A phenylalanine sits midway along a strand near the start of the target, a DUF2889 domain-containing protein from Geobacter. That strand and the neighbouring helices form the site for an 81-residue minibinder.

Target sequence: MDGFQRNITFSIGRAADHAIVMTATMVDRFHDLAVETTVEPDTLAIRAIRADFARSPTGNCRKIQARLDLLVGTPVGKGLTRKIFETLGGGEGCGNLRMLLLGSLPLAINARVSEGAENVWEMLDTIHHELHGTCVGYSAPPAAYDDRNGQTWKGATT

Starting binder: NDDDFDITITVNISYPKNDDDDDDEITVTIIVIITDGDGNTVITTYTYKFPVKKGMINDDDDEDDIAAVAIFYLAGLFFLF

Modelled complex:
Amino acid sequence: MDGFQRNITFSIGRAADHAIVMTATMVDRFHDLAVETTVEPDTLAIRAIRADFARSPTGNCRKIQARLDLLVGTPVGKGLTRKIFETLGGGEGCGNLRMLLLGSLPLAINARVSEGAENVWEMLDTIHHELHGTCVGYSAPPAAYDDRNGQTWKGATT
Amino acid sequence: NDDDFDITITVNISYPKNDDDDDDEITVTIIVIITDGDGNTVITTYTYKFPVKKGMINDDDDEDDIAAVAIFYLAGLFFLF
Repeated sequence: MDGFQRNITFSIGRAADHAIVMTATMVDRFHDLAVETTVEPDTLAIRAIRADFARSPTGNCRKIQARLDLLVGTPVGKGLTRKIFETLGGGEGCGNLRMLLLGSLPLAINARVSEGAENVWEMLDTIHHELHGTCVGYSAPPAAYDDRNGQTWKGATT
Repeated sequence: NDDDFDITITVNISYPKNDDDDDDEITVTIIVIITDGDGNTVITTYTYKFPVKKGMINDDDDEDDIAAVAIFYLAGLFFLF
């Protein structure tokens, strides 16, 4: 088989009522699927999840909307990963959707902790400050995103 | 509104051809784009190569797939788990 490409995109924005809206897509040779998740702005409880399989193999991830509905009301936070695996586990072609949710749902926390920020640098500083020490990946900023300094991210204004 | 942000994270996963080549290597490219309400934009790019089996991503466990974990850890800013 020739090599192939898989593209995953996460987008985060706000609805008019300030709910956090996250869109995750996966596109490759065999799949074109999307998930839209709406999360309450204050509690981070999942309000709705809708999956769209524009292009997928027949029988892929059957009954997915019924499974996704079981996640409604669950707050984004501790224990969400386990609930996603319990709800979407079993290897019935739902693995790609599970990846999209695991990648996108924690971003609701980033959106909430940054909602008072005035610019991108303050937002990044807030996220690093609030999330520092919660996992290894938050211990150092990405080196390439701050062209003004060229070495390390310096959004801190304390 | 000057408090609104647009966040886009693009992850490209490139799988090598499944020939008789012993070098099975996945290339992962992550592009993070953040734009604030004033139009200020920060773009961050990461590229990683992993020696793994072609066409397989193990997603049965949230920490089992080294490539998936590395992608989200190295984006750094957006994952709690």

The phenylalanine is target F10. The binder's first strand runs antiparallel to the target strand that carries it, with binder I7, I9, V11, I13 and Y15 making backbone hydrogen bonds to target I12, F10, I8, R6 and F4, respectively. Binder I34, D36 and V42 lie against target V120, while the binder's tail reaches target P106 and I109.

Every structure and outcome here is computed, and none is measured. Each round makes one or more swaps in the working design, the best binder so far, and swaps always name binder positions.

Round 1 is D4E/T10I/K17M. Binder D4 grazes target R14, T10 grazes target I8 and T9, and K17 rests on target D2 and G3. Next to the working design, this variant is predicted to bind worse, and it is dropped. E4 has no steady partner, while I10 and M17 keep the old contacts in a shifted pose. Losing a positive charge beside the acidic target D2 may cost something, but the swaps cannot be separated.

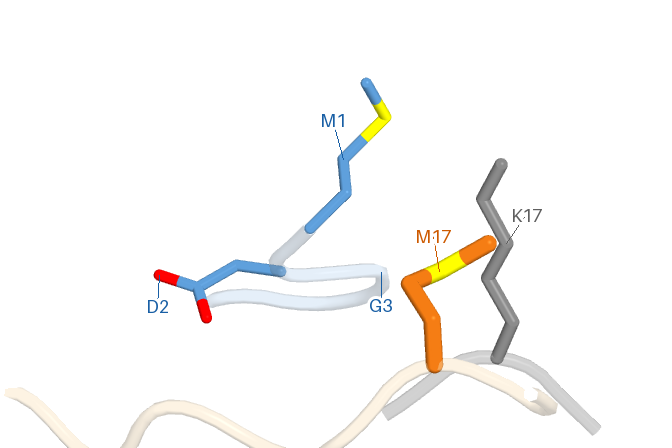
K17M beside target M1, D2 and G3, with the old side chain gray, the new one orange and the target's residues blue. These views use one predicted model apiece and draw its polar contacts as dashes; some don't hold up in repeat predictions, and the text doesn't count them.

Round 2 is Y15K. Binder Y15 pairs with the backbone of target F4 and also packs against that residue. With Y15K in place, the target is engaged less well in the model, so tyrosine stays. Lysine keeps both kinds of contact, but the pose moves and binder N12 loses its hydrogen bond to target Q5. A flat ring probably suits the aromatic F4 better than a flexible, charged chain does.

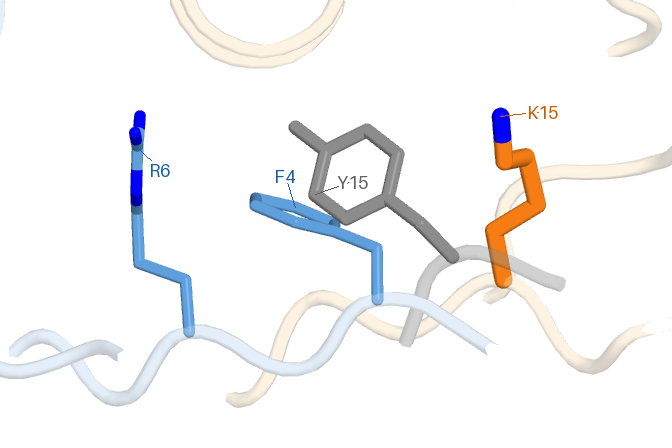
Y15K with target F4 and R6.

For round 3, let's talk about V11I/N58K/A67T. Binder V11 pairs with the backbone of target I8, while N58 and A67 have no steady partners. The set is predicted to help binding and joins the working design. I11 keeps the pairing and K58 stays free. T67, in the binder's helix, hydrogen-bonds to target R6 and packs against target M99 as the pose adjusts. Threonine offers both a hydroxyl and a methyl to this mixed patch, a plausible but unisolated source of the gain.

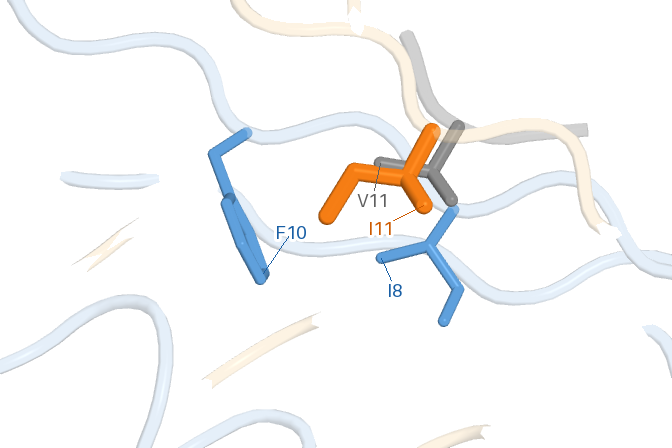
V11I with target I8 and F10.

Round 4 is I11V/F78L. Binder I11 pairs with target I8, and F78 lies against target L107 and N110, bonding to the latter through its backbone. The variant is predicted to bind worse than the working design and is set aside. V11 still pairs, but in the shifted pose L78 only brushes target N110 and L131. Leucine may be too small to replace the ring, although the reversal at position 11 could contribute.

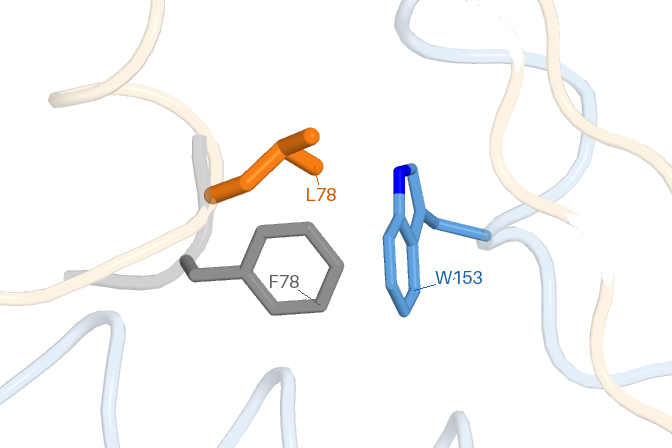
F78L with target W153, the old binder laid onto the new pose.

Round 5 is E63I/F79Y. Binder E63 rests on target F4, and F79 on target L131. With these swaps in place, predicted binding improves, and both are kept. I63 offers F4 a nonpolar surface in place of a charge. The pose shifts, and Y79 settles against target P106 and L107 while hydrogen-bonding to the backbone of target G103, a bond that phenylalanine's side chain cannot make. Either change could explain the gain.

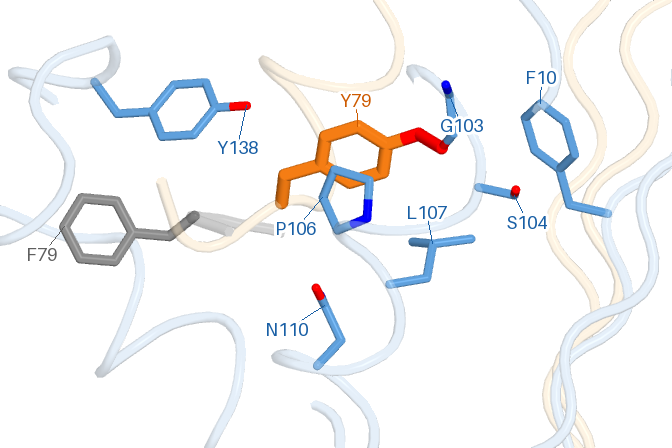
F79Y with target F10, G103, S104, P106, L107, N110 and Y138.

Round 6 brings us to A75K, at a helix position where alanine has no steady target contact. It helps predicted binding and is carried forward. The lysine has no steady partner in this model either, so the contacts do not explain the improvement.

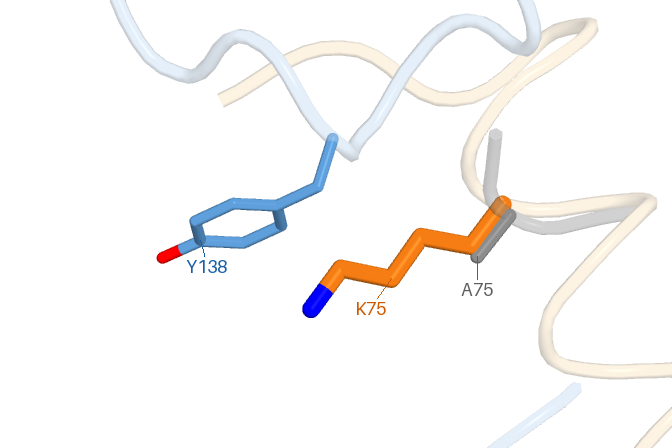
A75K with target Y138.

Round 7 is Y73R/L74I/L77Q. Binder Y73 lies on target P141 and W153, L74 meets target F10, and L77 skims target L131, S139 and P141. Next to the working design, the variant is expected to bind about equally well, and it is not adopted. R73 and I74 lose their partners, and Q77 only skims target H128 and L131. New packing elsewhere, including binder I71 on target F10, may compensate.

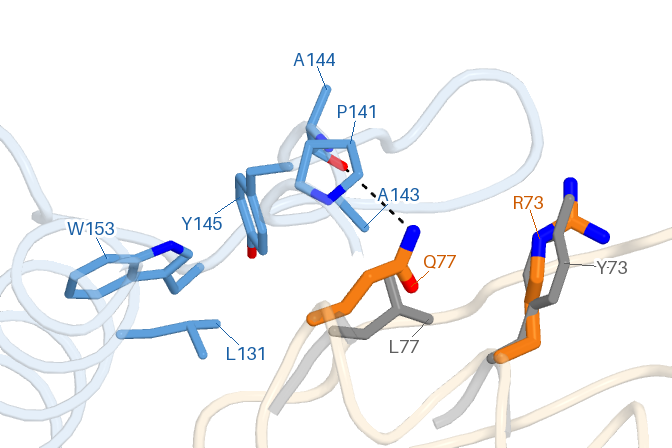
Y73R and L77Q with target L131, P141, A143, A144, Y145 and W153.

Round 8 is N40Y/D60H. Binder N40 rests against target W121, and D60 just reaches target F30. With the pair in place, the target is engaged about as well in the model, so the working design stands. Y40 meets target K154, and H60 nestles against target F4, F30, H31 and P57. However, the pose shifts and binder D36 loses its hydrogen bond to the backbone of target V120. Gains and losses may cancel.

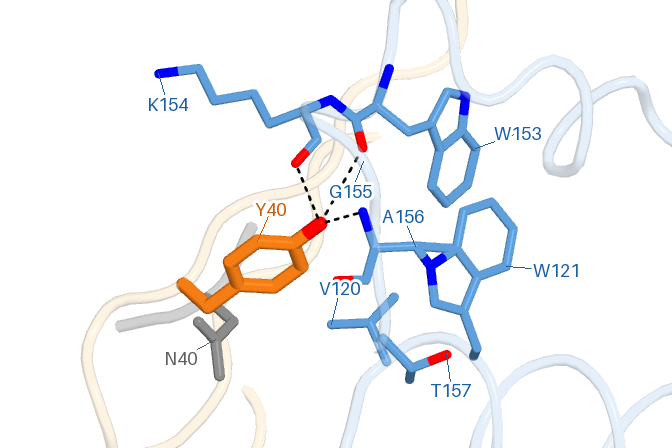
N40Y with target V120, W121, W153, K154, G155, A156 and T157.

For round 9, consider V28T/F72E, where neither binder residue has a steady target contact. The pair leaves predicted binding about the same and is not kept. Neither replacement finds a partner, which probably explains the tolerance, although some contacts change elsewhere.

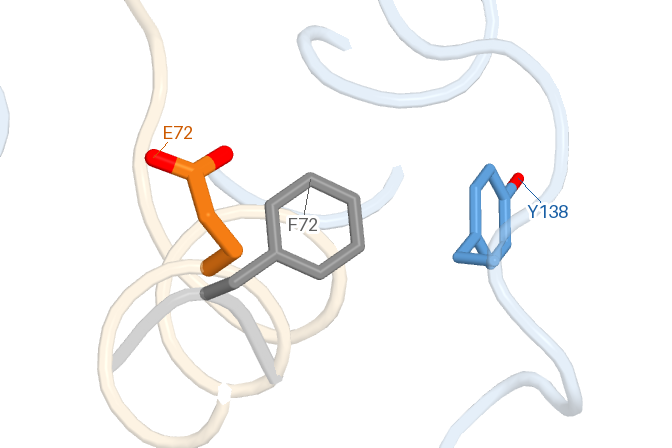
F72E with target Y138.

Round 10 is D6E. Binder D6 lightly touches target I12 and G13. Against the working design, the variant is predicted to bind about equally well, so D6 remains. E6 just brushes I12, and a slightly longer acid seems to matter little at this margin.

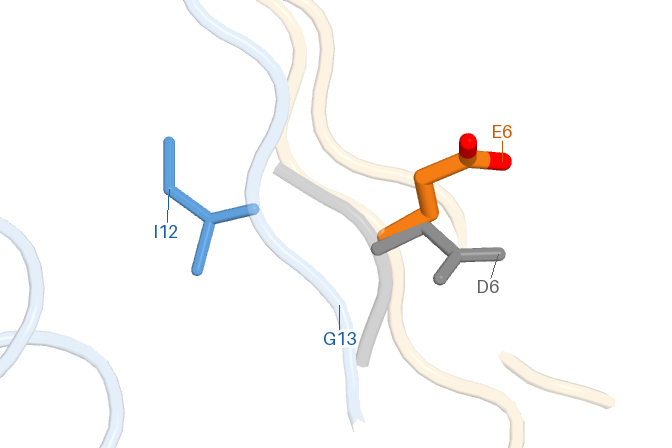
D6E with target I12 and G13.

Round 11 is T8I/D60L. Binder T8 grazes target T9, F10 and S11, and D60 grazes target F30. With these swaps in place, the target is engaged better in the prediction, and this becomes the working design. I8 remains peripheral, but L60 packs against target F4 and F30. The pose shifts, and binder I57 gains a backbone hydrogen bond to target M1. Leucine likely suits these rings better than a carboxylate, though isoleucine's preference for strands may also help.

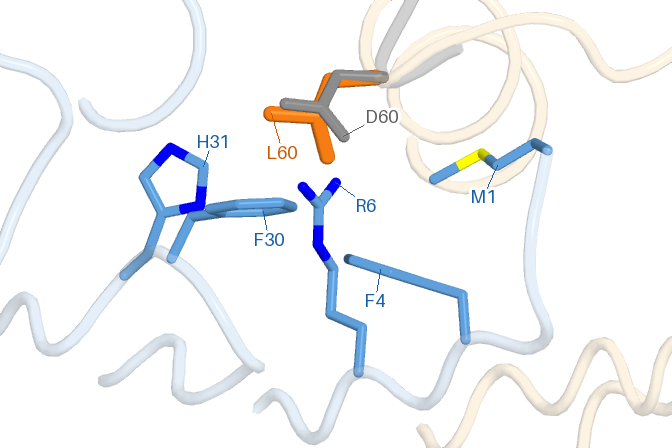
D60L with target M1, F4, R6, F30 and H31.

For round 12, let's talk about D6E/G76K. Binder D6 skims target I12 and G13, and G76 has no steady partner. Predicted binding hardly changes, and neither swap is kept. E6 again brushes I12 and K76 stays free, so both positions seem peripheral.

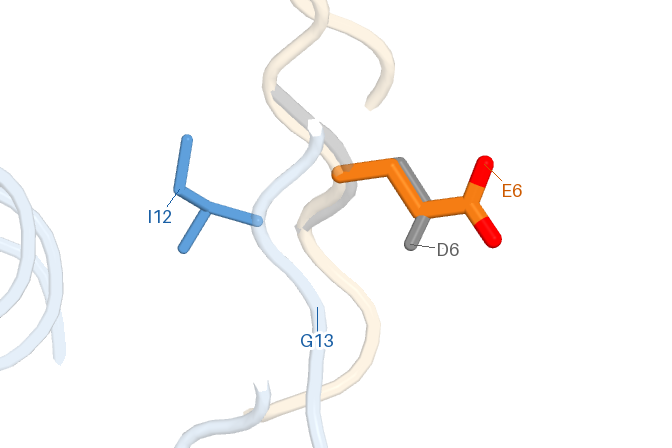
D6E with target I12 and G13.

Round 13 is P16H/F81Q. Binder P16 has no steady partner, while F81 lies on target G77, K78, P106 and I109. Next to the working design, the variant is predicted to bind better, and both swaps carry forward. H16 stays free and Q81 merely grazes I109, so their own contacts do not explain the result. Binder Y15 now also reaches target D2 and G3, perhaps because removing the adjacent proline relaxes the strand's end.

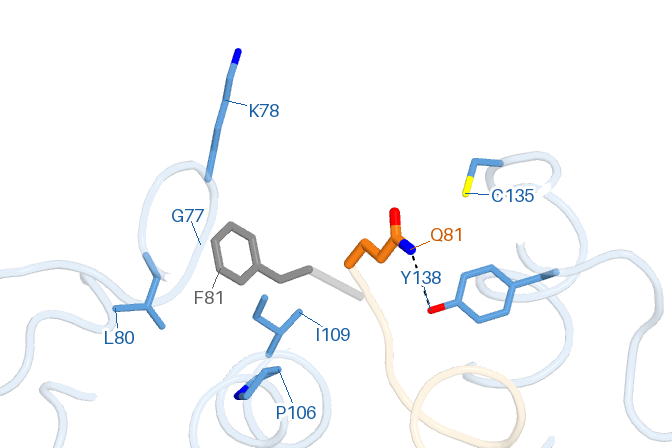
F81Q with target G77, K78, L80, P106, I109, C135 and Y138.

Round 14 is G76L/F78L. Binder G76 skims target L131 and Y138. F78 packs against target L107, N110 and I127, with a backbone bond to N110. With both leucines in place, modelled binding weakens, and they are dropped. L76 just reaches target S139. L78 keeps the bond and the I127 contact but loses the other packing, and binder D36 slips off target N119 as the pose moves. As in round 4, the missing ring is a suspect.

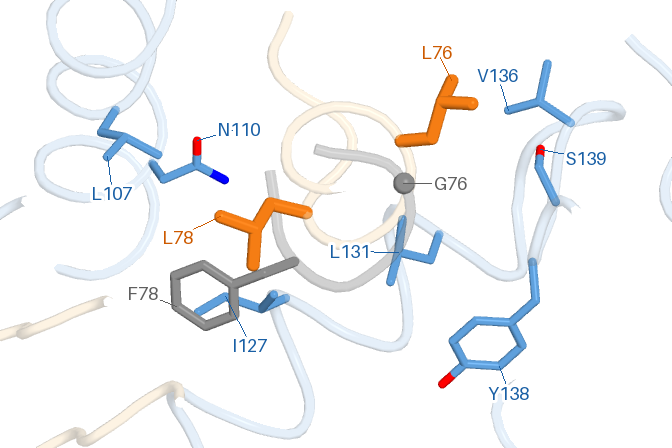
F78L and G76L with target L107, N110, I127, L131, V136, Y138 and S139.

Round 15 turns to V42I/D59N. Binder V42 sits against target V120, W121, L124 and Y145, and D59 grazes target M1. The pair makes little difference to predicted binding and is not adopted. I42 keeps all but Y145, and N59 still grazes M1. This hydrophobic patch apparently accepts either branched side chain.

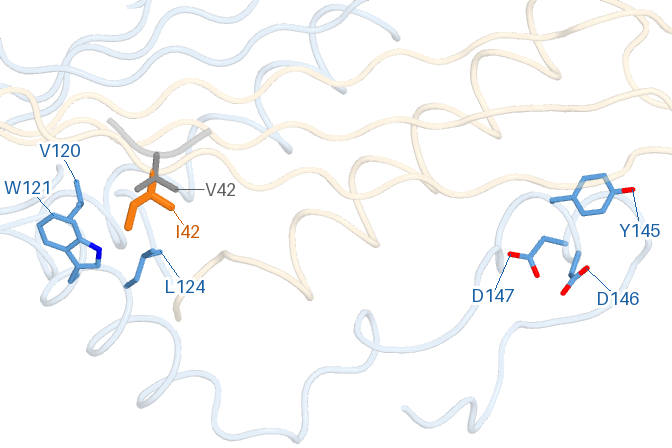
V42I with target V120, W121, L124, Y145, D146 and D147.

Round 16 is T45S, where the binder's threonine has no steady partner. The variant is expected to bind about as well as the working design, which stays unchanged. Serine finds no partner either, so the lost methyl probably matters little.

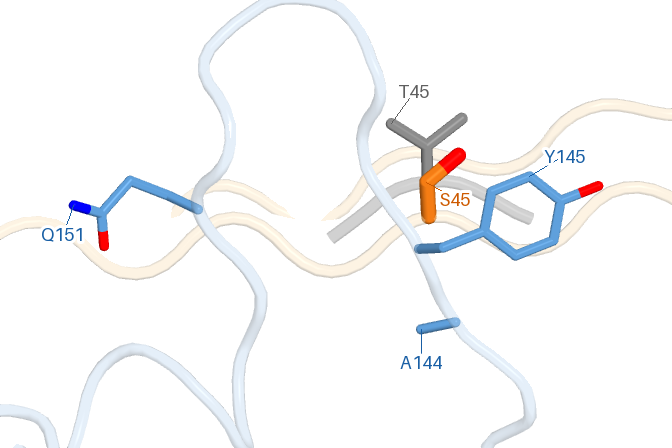
T45S with target A144, Y145 and Q151.

Round 17 is F5Q/N40M/F78H. Binder F5 covers target A117, N119 and M123, N40 meets target W121, and F78 meets target L107, N110 and I127. With this set in place, the target is engaged less well in the model, and the set is discarded. Q5 keeps M123 and hydrogen-bonds to the backbones of target S114 and A117, while M40 moves to target V120. H78 meets target P106 and L107 but loses N110 and I127, and binder Y79 loses its bond to target G103. The new polar contacts may not repay the loss of nonpolar rings.

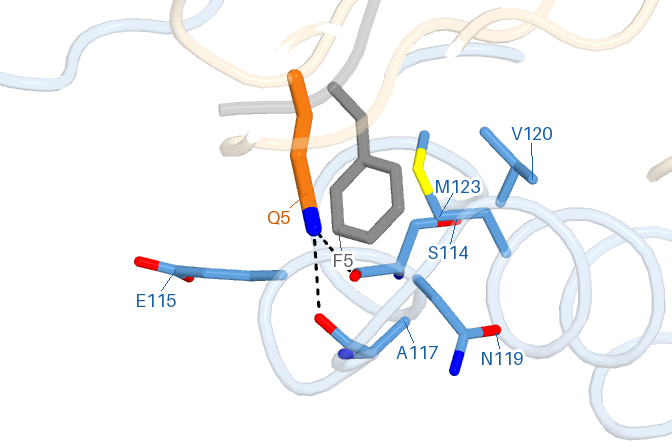
F5Q with target S114, E115, A117, N119, V120 and M123.

For round 18, let's talk about I9V/T44R. Binder I9 pairs with target F10 and packs against both it and target L107, while T44 touches target W153. The pair is predicted to hurt binding and is dropped. V9 keeps only the backbone pairing, R44 meets target L124, and the pose shifts. Valine may fall short of the nonpolar surface, and arginine brings a charge beside a leucine. Either could be responsible.

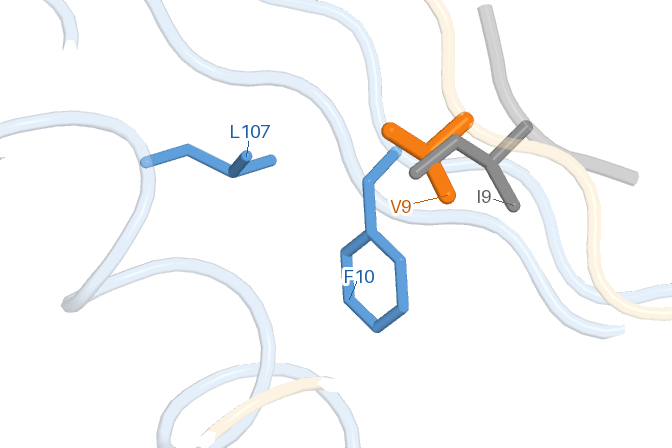
I9V with target F10 and L107.

Round 19 is I71V/Y79F/L80K. Binder I71 touches target M99, and Y79 bonds to target G103 while resting on target P106 and L107. L80 packs against target N110, V113, I127 and E130, with a backbone bond to N110. Next to the working design, the variant is predicted to bind far worse and is discarded. In the shifted pose V71 still meets M99, but F79 loses G103 and K80 only brushes E130. Losing the hydroxyl's bond and the leucine's packing together is the likely cause.

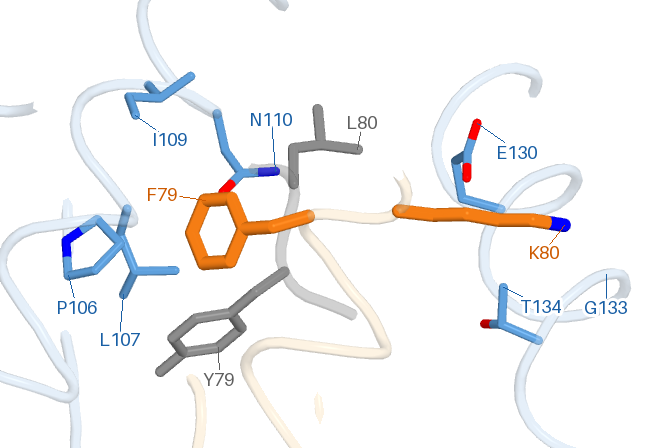
Y79F and L80K with target P106, L107, I109, N110, E130, G133 and T134.

The best design overall is the one from round 13, carrying T8I/V11I/P16H/N58K/D60L/E63I/A67T/A75K/F79Y/F81Q. It is predicted to bind far better than the starting binder, with a confidently modelled interface. In that model, binder D64 forms a salt bridge with target R6, and K75 hydrogen-bonds to the backbone of target L102.

Final binder: NDDDFDIIITINISYHKNDDDDDDEITVTIIVIITDGDGNTVITTYTYKFPVKKGMIKDLDDIDDITAVAIFYLKGLFYLQ

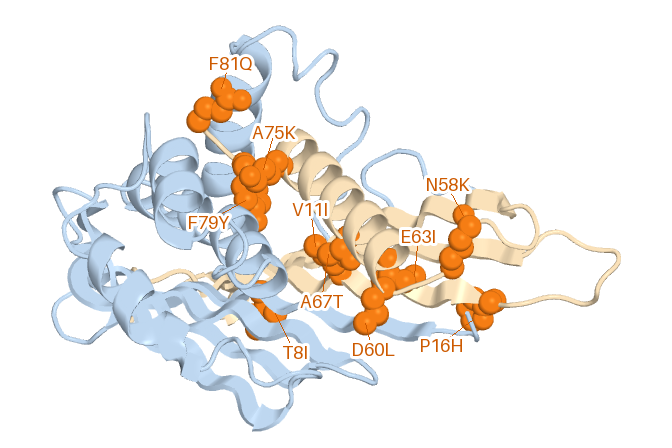
The whole final complex, with the target pale blue, the binder pale orange and the side chains that differ from the start as orange spheres.

The predictions favor a binder strand paired along target F4 to I12, with an aromatic residue at binder position 15 and isoleucine at 9 to reach target F10 and L107. They favor nonpolar side chains at binder 60 and 63 against target F4, threonine at 67 between target R6 and M99, and lysine at 75. Against the target's helices, they favor phenylalanine at binder 5 and 78, tyrosine at 79, leucine at 80, and valine or isoleucine at 42. Binder position 81 needs no ring, and 6 and 45 tolerate conservative changes.

They disfavor lysine at binder 15 and, less certainly because those swaps came in groups, smaller or more polar residues at 5, 9, 78 and 80, arginine at 44, and loss of the hydroxyl at 79.